Mutating a nanobody against a DUF86 domain-containing protein

The nanobody covered a patch near the C-terminus of its target, a DUF86 domain-containing protein from Planctomycetota. That surface consisted of one face of a helix, the proline-rich loop following it, and a helical tryptophan from much earlier in the chain. All structures and binding changes described here were computed, not measured.

Target sequence: MRRDPDRDDGAYLWDMLRHAEELVRIAGSRTIEDLKSDRIFRLAVERLIEIIGEASRSVGDETRRRHANIQWRAIEAQRHVLAHEYGDIDVHKIWRVVTTHVPELIEQLRPIVPDPPPDPLPEE

Starting nanobody: QVQLVESGGGLVQAGGSLRLSCAASGRTFRINVMGWFRQAPGKEREFVAAIRWVLGNTYYADSVKGRFTISRDNAKNTVYLQMNSLKPEDTAVYYCAARENLNEDYSEENFDYWGQGTQVTVSS

Predicted complex (target, then binder):
Amino acid sequence: MRRDPDRDDGAYLWDMLRHAEELVRIAGSRTIEDLKSDRIFRLAVERLIEIIGEASRSVGDETRRRHANIQWRAIEAQRHVLAHEYGDIDVHKIWRVVTTHVPELIEQLRPIVPDPPPDPLPEE
Amino acid sequence: QVQLVESGGGLVQAGGSLRLSCAASGRTFRINVMGWFRQAPGKEREFVAAIRWVLGNTYYADSVKGRFTISRDNAKNTVYLQMNSLKPEDTAVYYCAARENLNEDYSEENFDYWGQGTQVTVSS
Repeated sequence: MRRDPDRDDGAYLWDMLRHAEELVRIAGSRTIEDLKSDRIFRLAVERLIEIIGEASRSVGDETRRRHANIQWRAIEAQRHVLAHEYGDIDVHKIWRVVTTHVPELIEQLRPIVPDPPPDPLPEE
Repeated sequence: QVQLVESGGGLVQAGGSLRLSCAASGRTFRINVMGWFRQAPGKEREFVAAIRWVLGNTYYADSVKGRFTISRDNAKNTVYLQMNSLKPEDTAVYYCAARENLNEDYSEENFDYWGQGTQVTVSS
């Protein structure tokens, strides 16, 4: 996917960080059972995973090379765990994204986001 | 760009308790680890405790394990040090410290930001 020429990678990095932090905040003390039973919570989780992945696709190759410790391709692919073709295994994969992968991403993004923060990207 | 302000120090009898607070302000969005160091008169500054901001993992010097508890309030950008069963050898200036990197070496050289310190005095 091509980078939006009117935006810089800093805005995408901040968009990733802000939505990742929101995902962790809404998950709070919830459990995997809430993901199964609370449709509103589940839809919010799924949408936030999609937003993070979309922002990750927009980050340019030079920035990705500079921060190769971030698993850019895996972040983009995380939305594929939202596919529901085969049973309960996707719920456990989604929960691992919420409880492990996104918190690790936050720690990786925090040292590298631009200072000062750019204006937030428009939400869709 | 990050300011750390400690509070809660004072005079306490041996066996007593104190709770230290450290409020972080400024451009805190890059911080991944916060912690406490202490320096007794005539001694080098030593590590006391640290917490990973996002994941909440805690680490303690052997001399304080079981007596001190570090915690955080992310909404207030504040870390706390609950000090129980205080001993005269805990008398020191306690410094709040913070850093951006996640390495597992808790030497003071790896901390980017420092508070001014708060005095804790434990009398016999």

Numbering runs sequentially along each chain and follows no antibody scheme. In the starting model, the binder's CDR1 reached from the target's helix to its loop, with binder R27 and F29 near target D115, R30 beside target R110, P111 and V113, and N32 against target E107 and R110. CDR2 covered target P103, I106 and E107, and CDR3 leaned on E107 as well. Each variant was made from the best design so far, the incumbent, and compared with it.

The first variant combined R30→Y in CDR1 with E100→H in CDR3, and computed binding went down sharply. Binder R30 had rested against target R110 and P111 and hydrogen bonded to the backbone of V113, while binder E100 had only grazed P111. The variant could not be placed reliably, so its contacts were unknown. Losing the arginine was the more obvious suspect, but the two mutations were not separated.

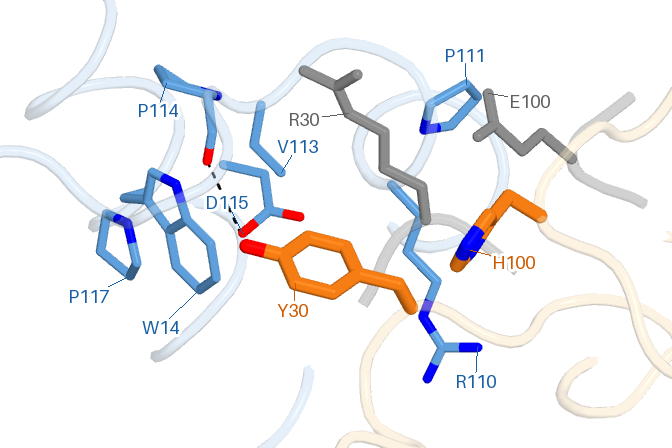
Close-up of R30→Y and E100→H, with old side chains in gray, new ones in orange, and target residues including R110, P111 and V113 in blue. Here and below, any dashes link polar atoms that lie close in one sampled model; only those that persist from model to model count as bonds in the text.

F29→Y, in CDR1, was predicted to boost binding. The phenylalanine had sat against target W14, V113 and D115. Tyrosine kept W14, D115 and a backbone hydrogen bond to target R110, traded V113 for P117, and added a hydrogen bond to D115. Next door, binder R30 gained a salt bridge to that same aspartate. The likely advantage was a ring that still fitted against the tryptophan while offering a hydroxyl to the nearby carboxylate. This variant became the incumbent.

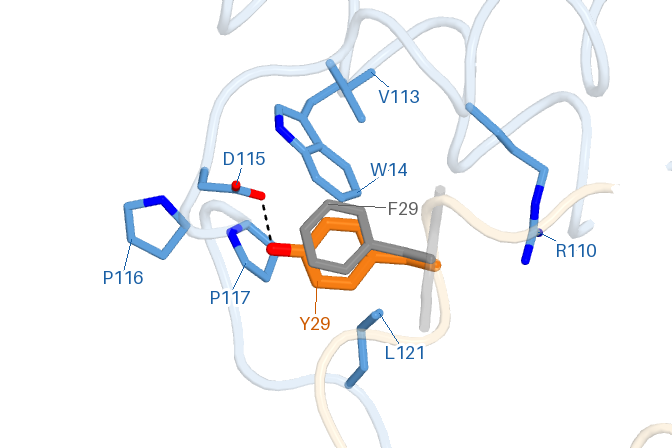
Binder F29→Y among target W14, V113, D115 and P117.

With Y29→E, computed binding fell steeply. The tyrosine had spanned target W14, D115 and P117, whereas the glutamate variant had no dependable docked position. Glutamate lacks a ring and would bring a negative charge close to D115, so it probably suited neither the nonpolar nor the acidic part of this site. Y29 stayed.

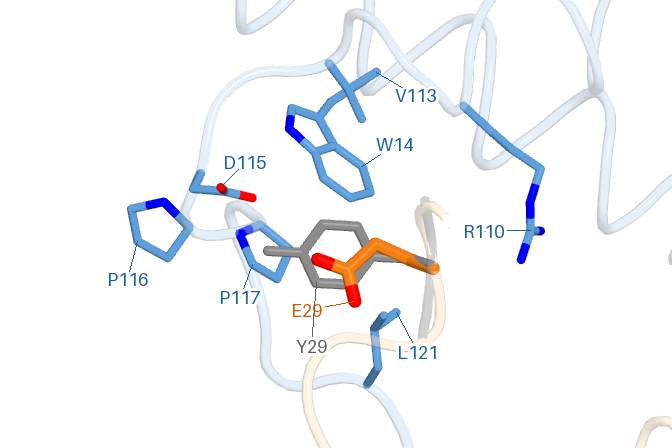
Binder Y29→E overlaid on the incumbent's pose, near target W14, D115 and P117.

Pairing Y29→N with R30→T was predicted to diminish binding greatly. Besides the tyrosine's contacts, the incumbent had hydrogen bonds from binder R30 to the backbone of target P111 and V113, plus its salt bridge to D115. No trustworthy arrangement emerged for the variant. Two short polar side chains plausibly could not cover the same ground, though how the loss divided between them was unclear.

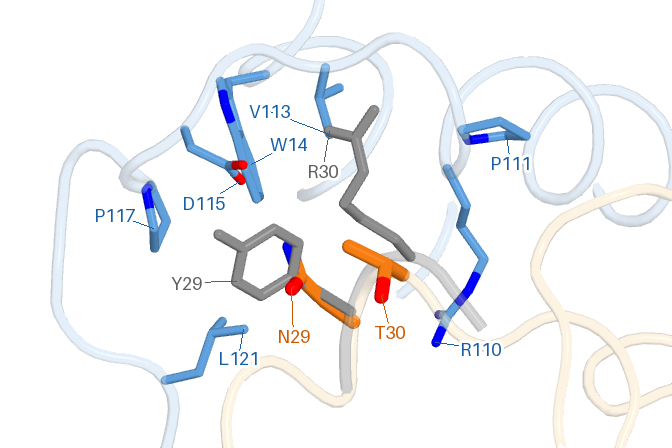
Binder Y29→N and R30→T superimposed on the incumbent's pose, with target W14, P111, V113 and D115.

R30→H on its own sent computed binding far down. The arginine's links to target P111, V113 and D115 gave way to a complex too uncertain to interpret. Histidine is shorter than arginine and mostly neutral, and in this incumbent it apparently could not make up for those interactions. The variant was dropped.

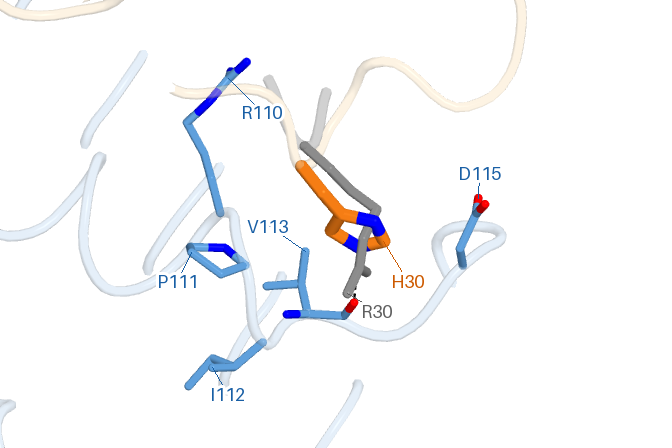
Binder R30→H beside target R110, P111, V113 and D115.

The next variant carried R27→H and the reversion Y29→F, and its computed binding went down. Binder R27 had only brushed target D115 in this incumbent, and H27 lay against it and formed a hydrogen bond. However, F29 gave up the tyrosine's hydrogen bond to D115 and touched target V113 in place of P117, while binder R30 lost its salt bridge. Undoing the tyrosine's gains may have outweighed anything the histidine added, and the incumbent stood.

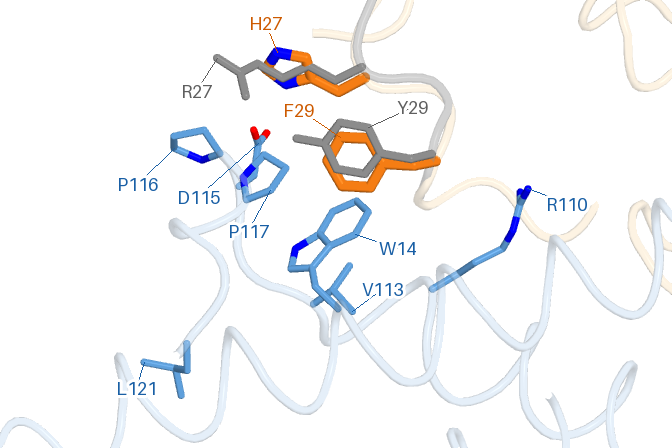
Binder R27→H and Y29→F with target W14, V113, D115 and P117.

Computed binding went up with L55→I in CDR2 and L102→A in CDR3. Binder L55 had pressed against target P103 and E107, which the isoleucine only skimmed, and A102 kept the leucine's contact with E107. Less hydrophobic bulk around a charged glutamate might have helped, but the contacts did not really explain the gain. Both mutations were carried forward.

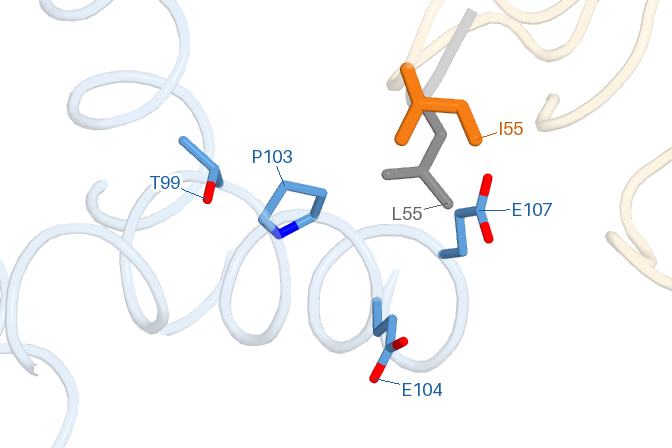
Binder L55→I near target P103, E104 and E107.

R27→Y together with R52→N produced a large drop in computed binding. In the updated incumbent, binder R27 formed a salt bridge with target D115, and R52 in CDR2 formed one with target E107. The variant did not settle into a credible pose. Its neutral side chains removed charge pairing at both ends of the site, a reasonable explanation that singled out neither arginine. Both arginines were retained.

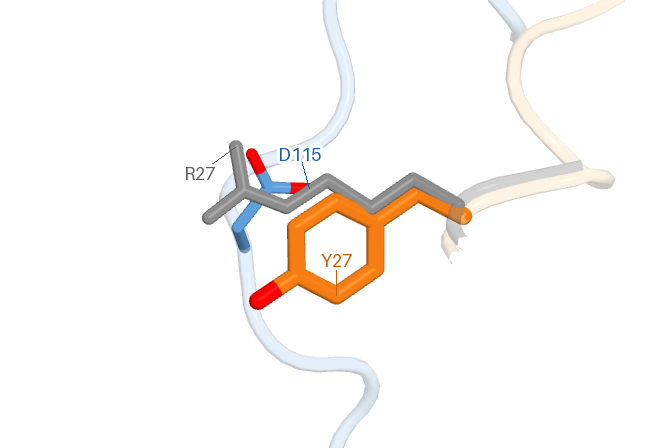
Binder R27→Y laid onto the incumbent's pose, next to target D115.

The single CDR2 mutation W53→L raised computed binding. Tryptophan and leucine each made only glancing contact with target R110, so little changed locally. Elsewhere, binder R30 gained contact with target P111. The smaller side chain may have let the loops settle differently, although the contacts offered no firm explanation. L53 joined the incumbent.

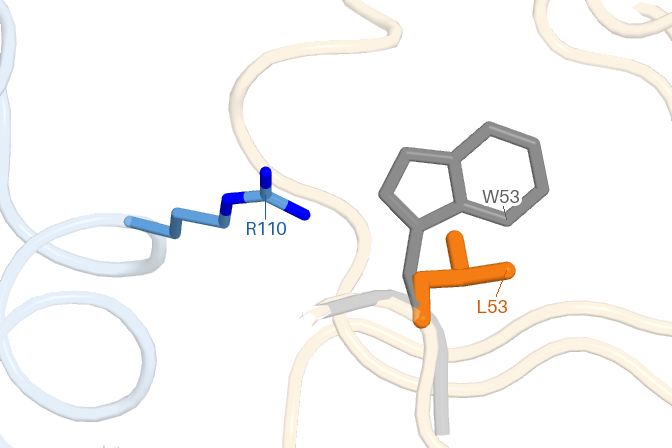
Binder W53→L alongside target R110.

A variant with Y29→H and V54→L was predicted to diminish binding severely. H29 still touched target W14 but lost the tyrosine's contacts with D115 and P117. Binder V54 had nestled among target P103, I106, E107 and R110, whereas leucine reached only P103 and I106. The backbone hydrogen bond from binder I31 to target R110 also disappeared. A smaller ring at the loop and a bulkier residue on the helix could each have spoiled the fit, and neither was kept.

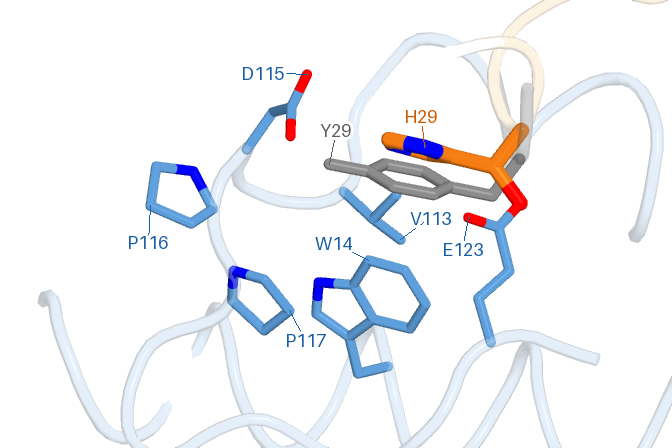
Binder Y29→H with target W14, D115 and P117.

When R30→H was combined with R99→K in CDR3, computed binding went up. Binder R30 had lain against target R110 and P111 and hydrogen bonded to the backbone of P111 and V113. H30 instead hydrogen bonded to the R110 backbone and to D115, and it fitted against V113 and D115. Neither residue at binder position 99 touched the target consistently.

The same histidine had fared badly earlier, so its effect evidently depended on context. The difference could have come from K99, from the intervening mutations at binder positions 53, 55 and 102, or from some combination. H30 and K99 both entered the incumbent.

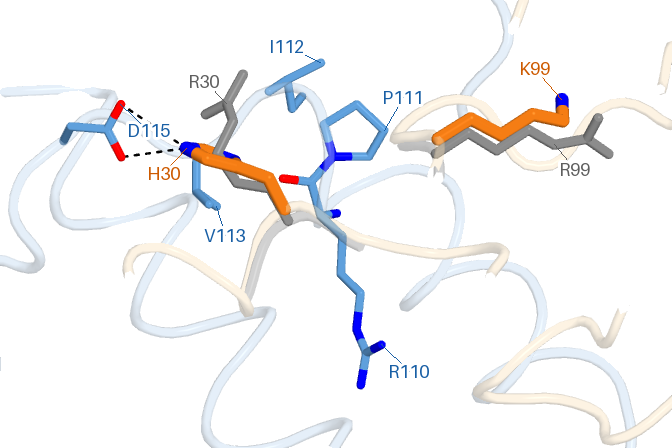
Binder R30→H and R99→K, shown with target R110, P111, V113 and D115.

R27→L drove computed binding down a long way. Leucine still touched target D115, but the arginine's salt bridge was gone and the nanobody shifted on the target. Because this mutation came alone, it gave the clearest suggestion that the positive charge helped hold this incumbent in place, and that mere contact with the aspartate was not enough. R27 remained.

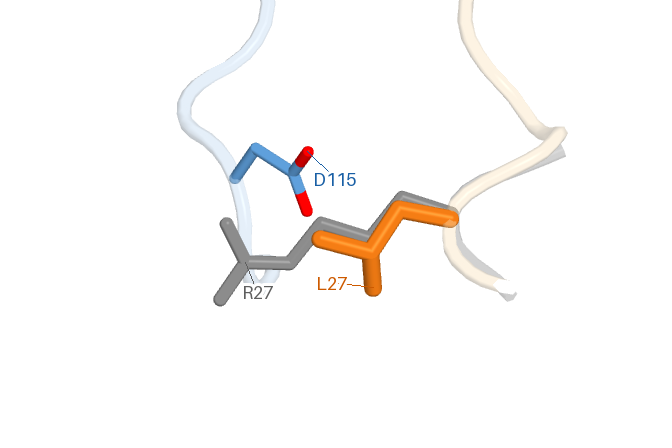
Binder R27→L beside target D115.

In CDR2, L53→Q plus I55→K was predicted to diminish binding. Binder position 53 stayed at the fringe of target R110. Where I55 had contacted target E107, lysine also reached P103 and formed a salt bridge with E107. Meanwhile, binder H30 switched its hydrogen bond from the backbone of target R110 to that of V113 and lost its close fit against V113. An extra salt bridge to a glutamate already paired with binder R52 may have been worth less than the disturbance in CDR1. The incumbent was unchanged.

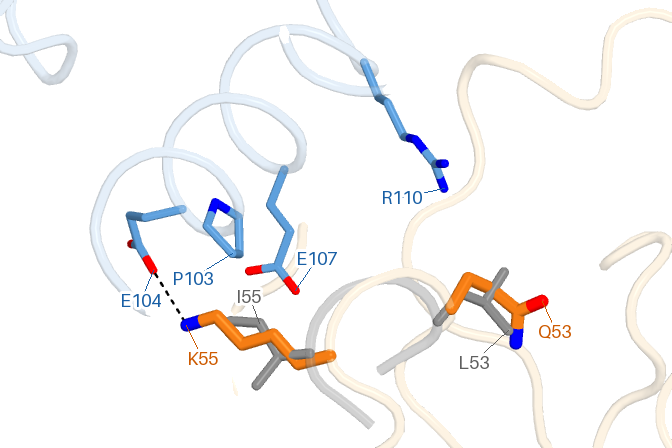
Binder L53→Q and I55→K near target P103, E107 and R110.

N32→D with I55→V lowered computed binding drastically. Binder N32 had sat against target E107 and R110 and hydrogen bonded to the E107 backbone, and binder I55 had touched E107 too. The variant's placement was too uncertain to yield contacts. Aspartate lacks asparagine's hydrogen bond donor and would put a negative charge beside the glutamate, making it the likelier cause, though the valine was not tested alone. Both were discarded.

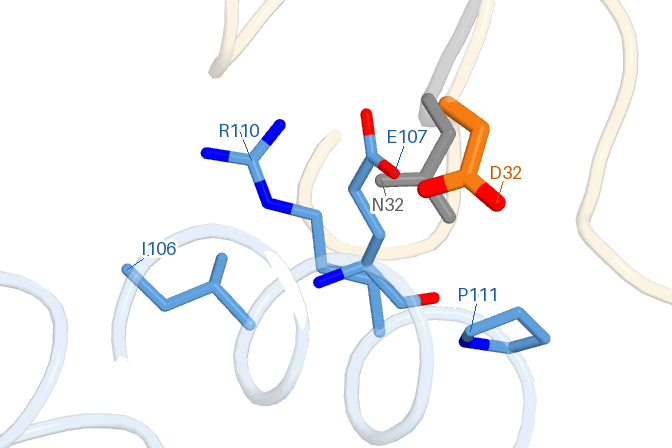
Binder N32→D overlaid on the incumbent's pose, with target I106, E107, R110 and P111.

For R27→Y with Y29→R, computed binding went down heavily. Y27 touched target D115 without the former salt bridge. R29 stayed against target W14 but left D115 and P117, contacting L17 and forming a salt bridge with E21 instead. Binder H30 also lost its contact with V113 and its hydrogen bond to D115. The new charge pair seemingly could not compensate for CDR1's reduced hold on the target's loop, and the variant was set aside.

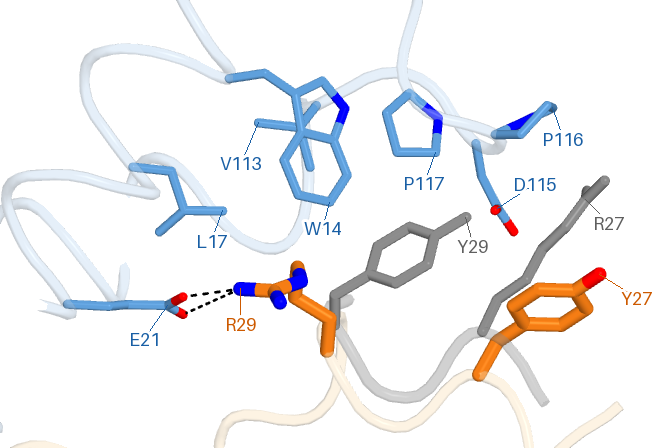
Binder R27→Y and Y29→R among target W14, L17, E21 and D115.

The best design overall carried F29→Y, R30→H, W53→L, L55→I, R99→K and L102→A. Its computed binding was far above that of the starting nanobody, and its interface was predicted with confidence.

Final nanobody: QVQLVESGGGLVQAGGSLRLSCAASGRTYHINVMGWFRQAPGKEREFVAAIRLVIGNTYYADSVKGRFTISRDNAKNTVYLQMNSLKPEDTAVYYCAAKENANEDYSEENFDYWGQGTQVTVSS

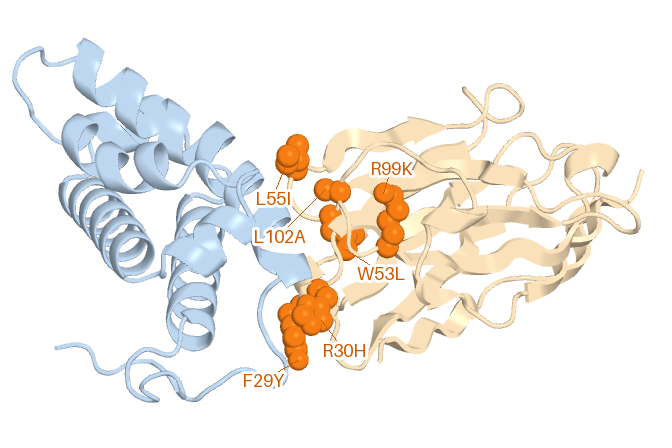
The whole final complex, with the target in pale blue, the binder in pale orange and the side chains that differ from the start as orange spheres.

Taken together, the predictions favored a binder that engaged both target D115 and E107, with CDR1 carrying most of the interface. At the target's loop, that meant an arginine at binder position 27 to pair with D115, and a tyrosine at 29 to lie against W14 and P117 while hydrogen bonding to D115. Position 30 did best with a side chain that hydrogen bonded to the target backbone, either arginine or, only in the later background with K99, histidine.

Along the helix, the favored designs kept the backbone hydrogen bond from binder I31 to target R110, a neutral amide at 32, an arginine at 52 paired with target E107, and a compact valine at 54, although none of these was tested in isolation. Leucine at 53 and the pairing of isoleucine at 55 with alanine at 102 suited the rim. The predictions argued against acidic residues facing the target's acids, against replacing the tyrosine at 29 or removing the charge at 27, and against gaining new salt bridges at the expense of CDR1's existing contacts.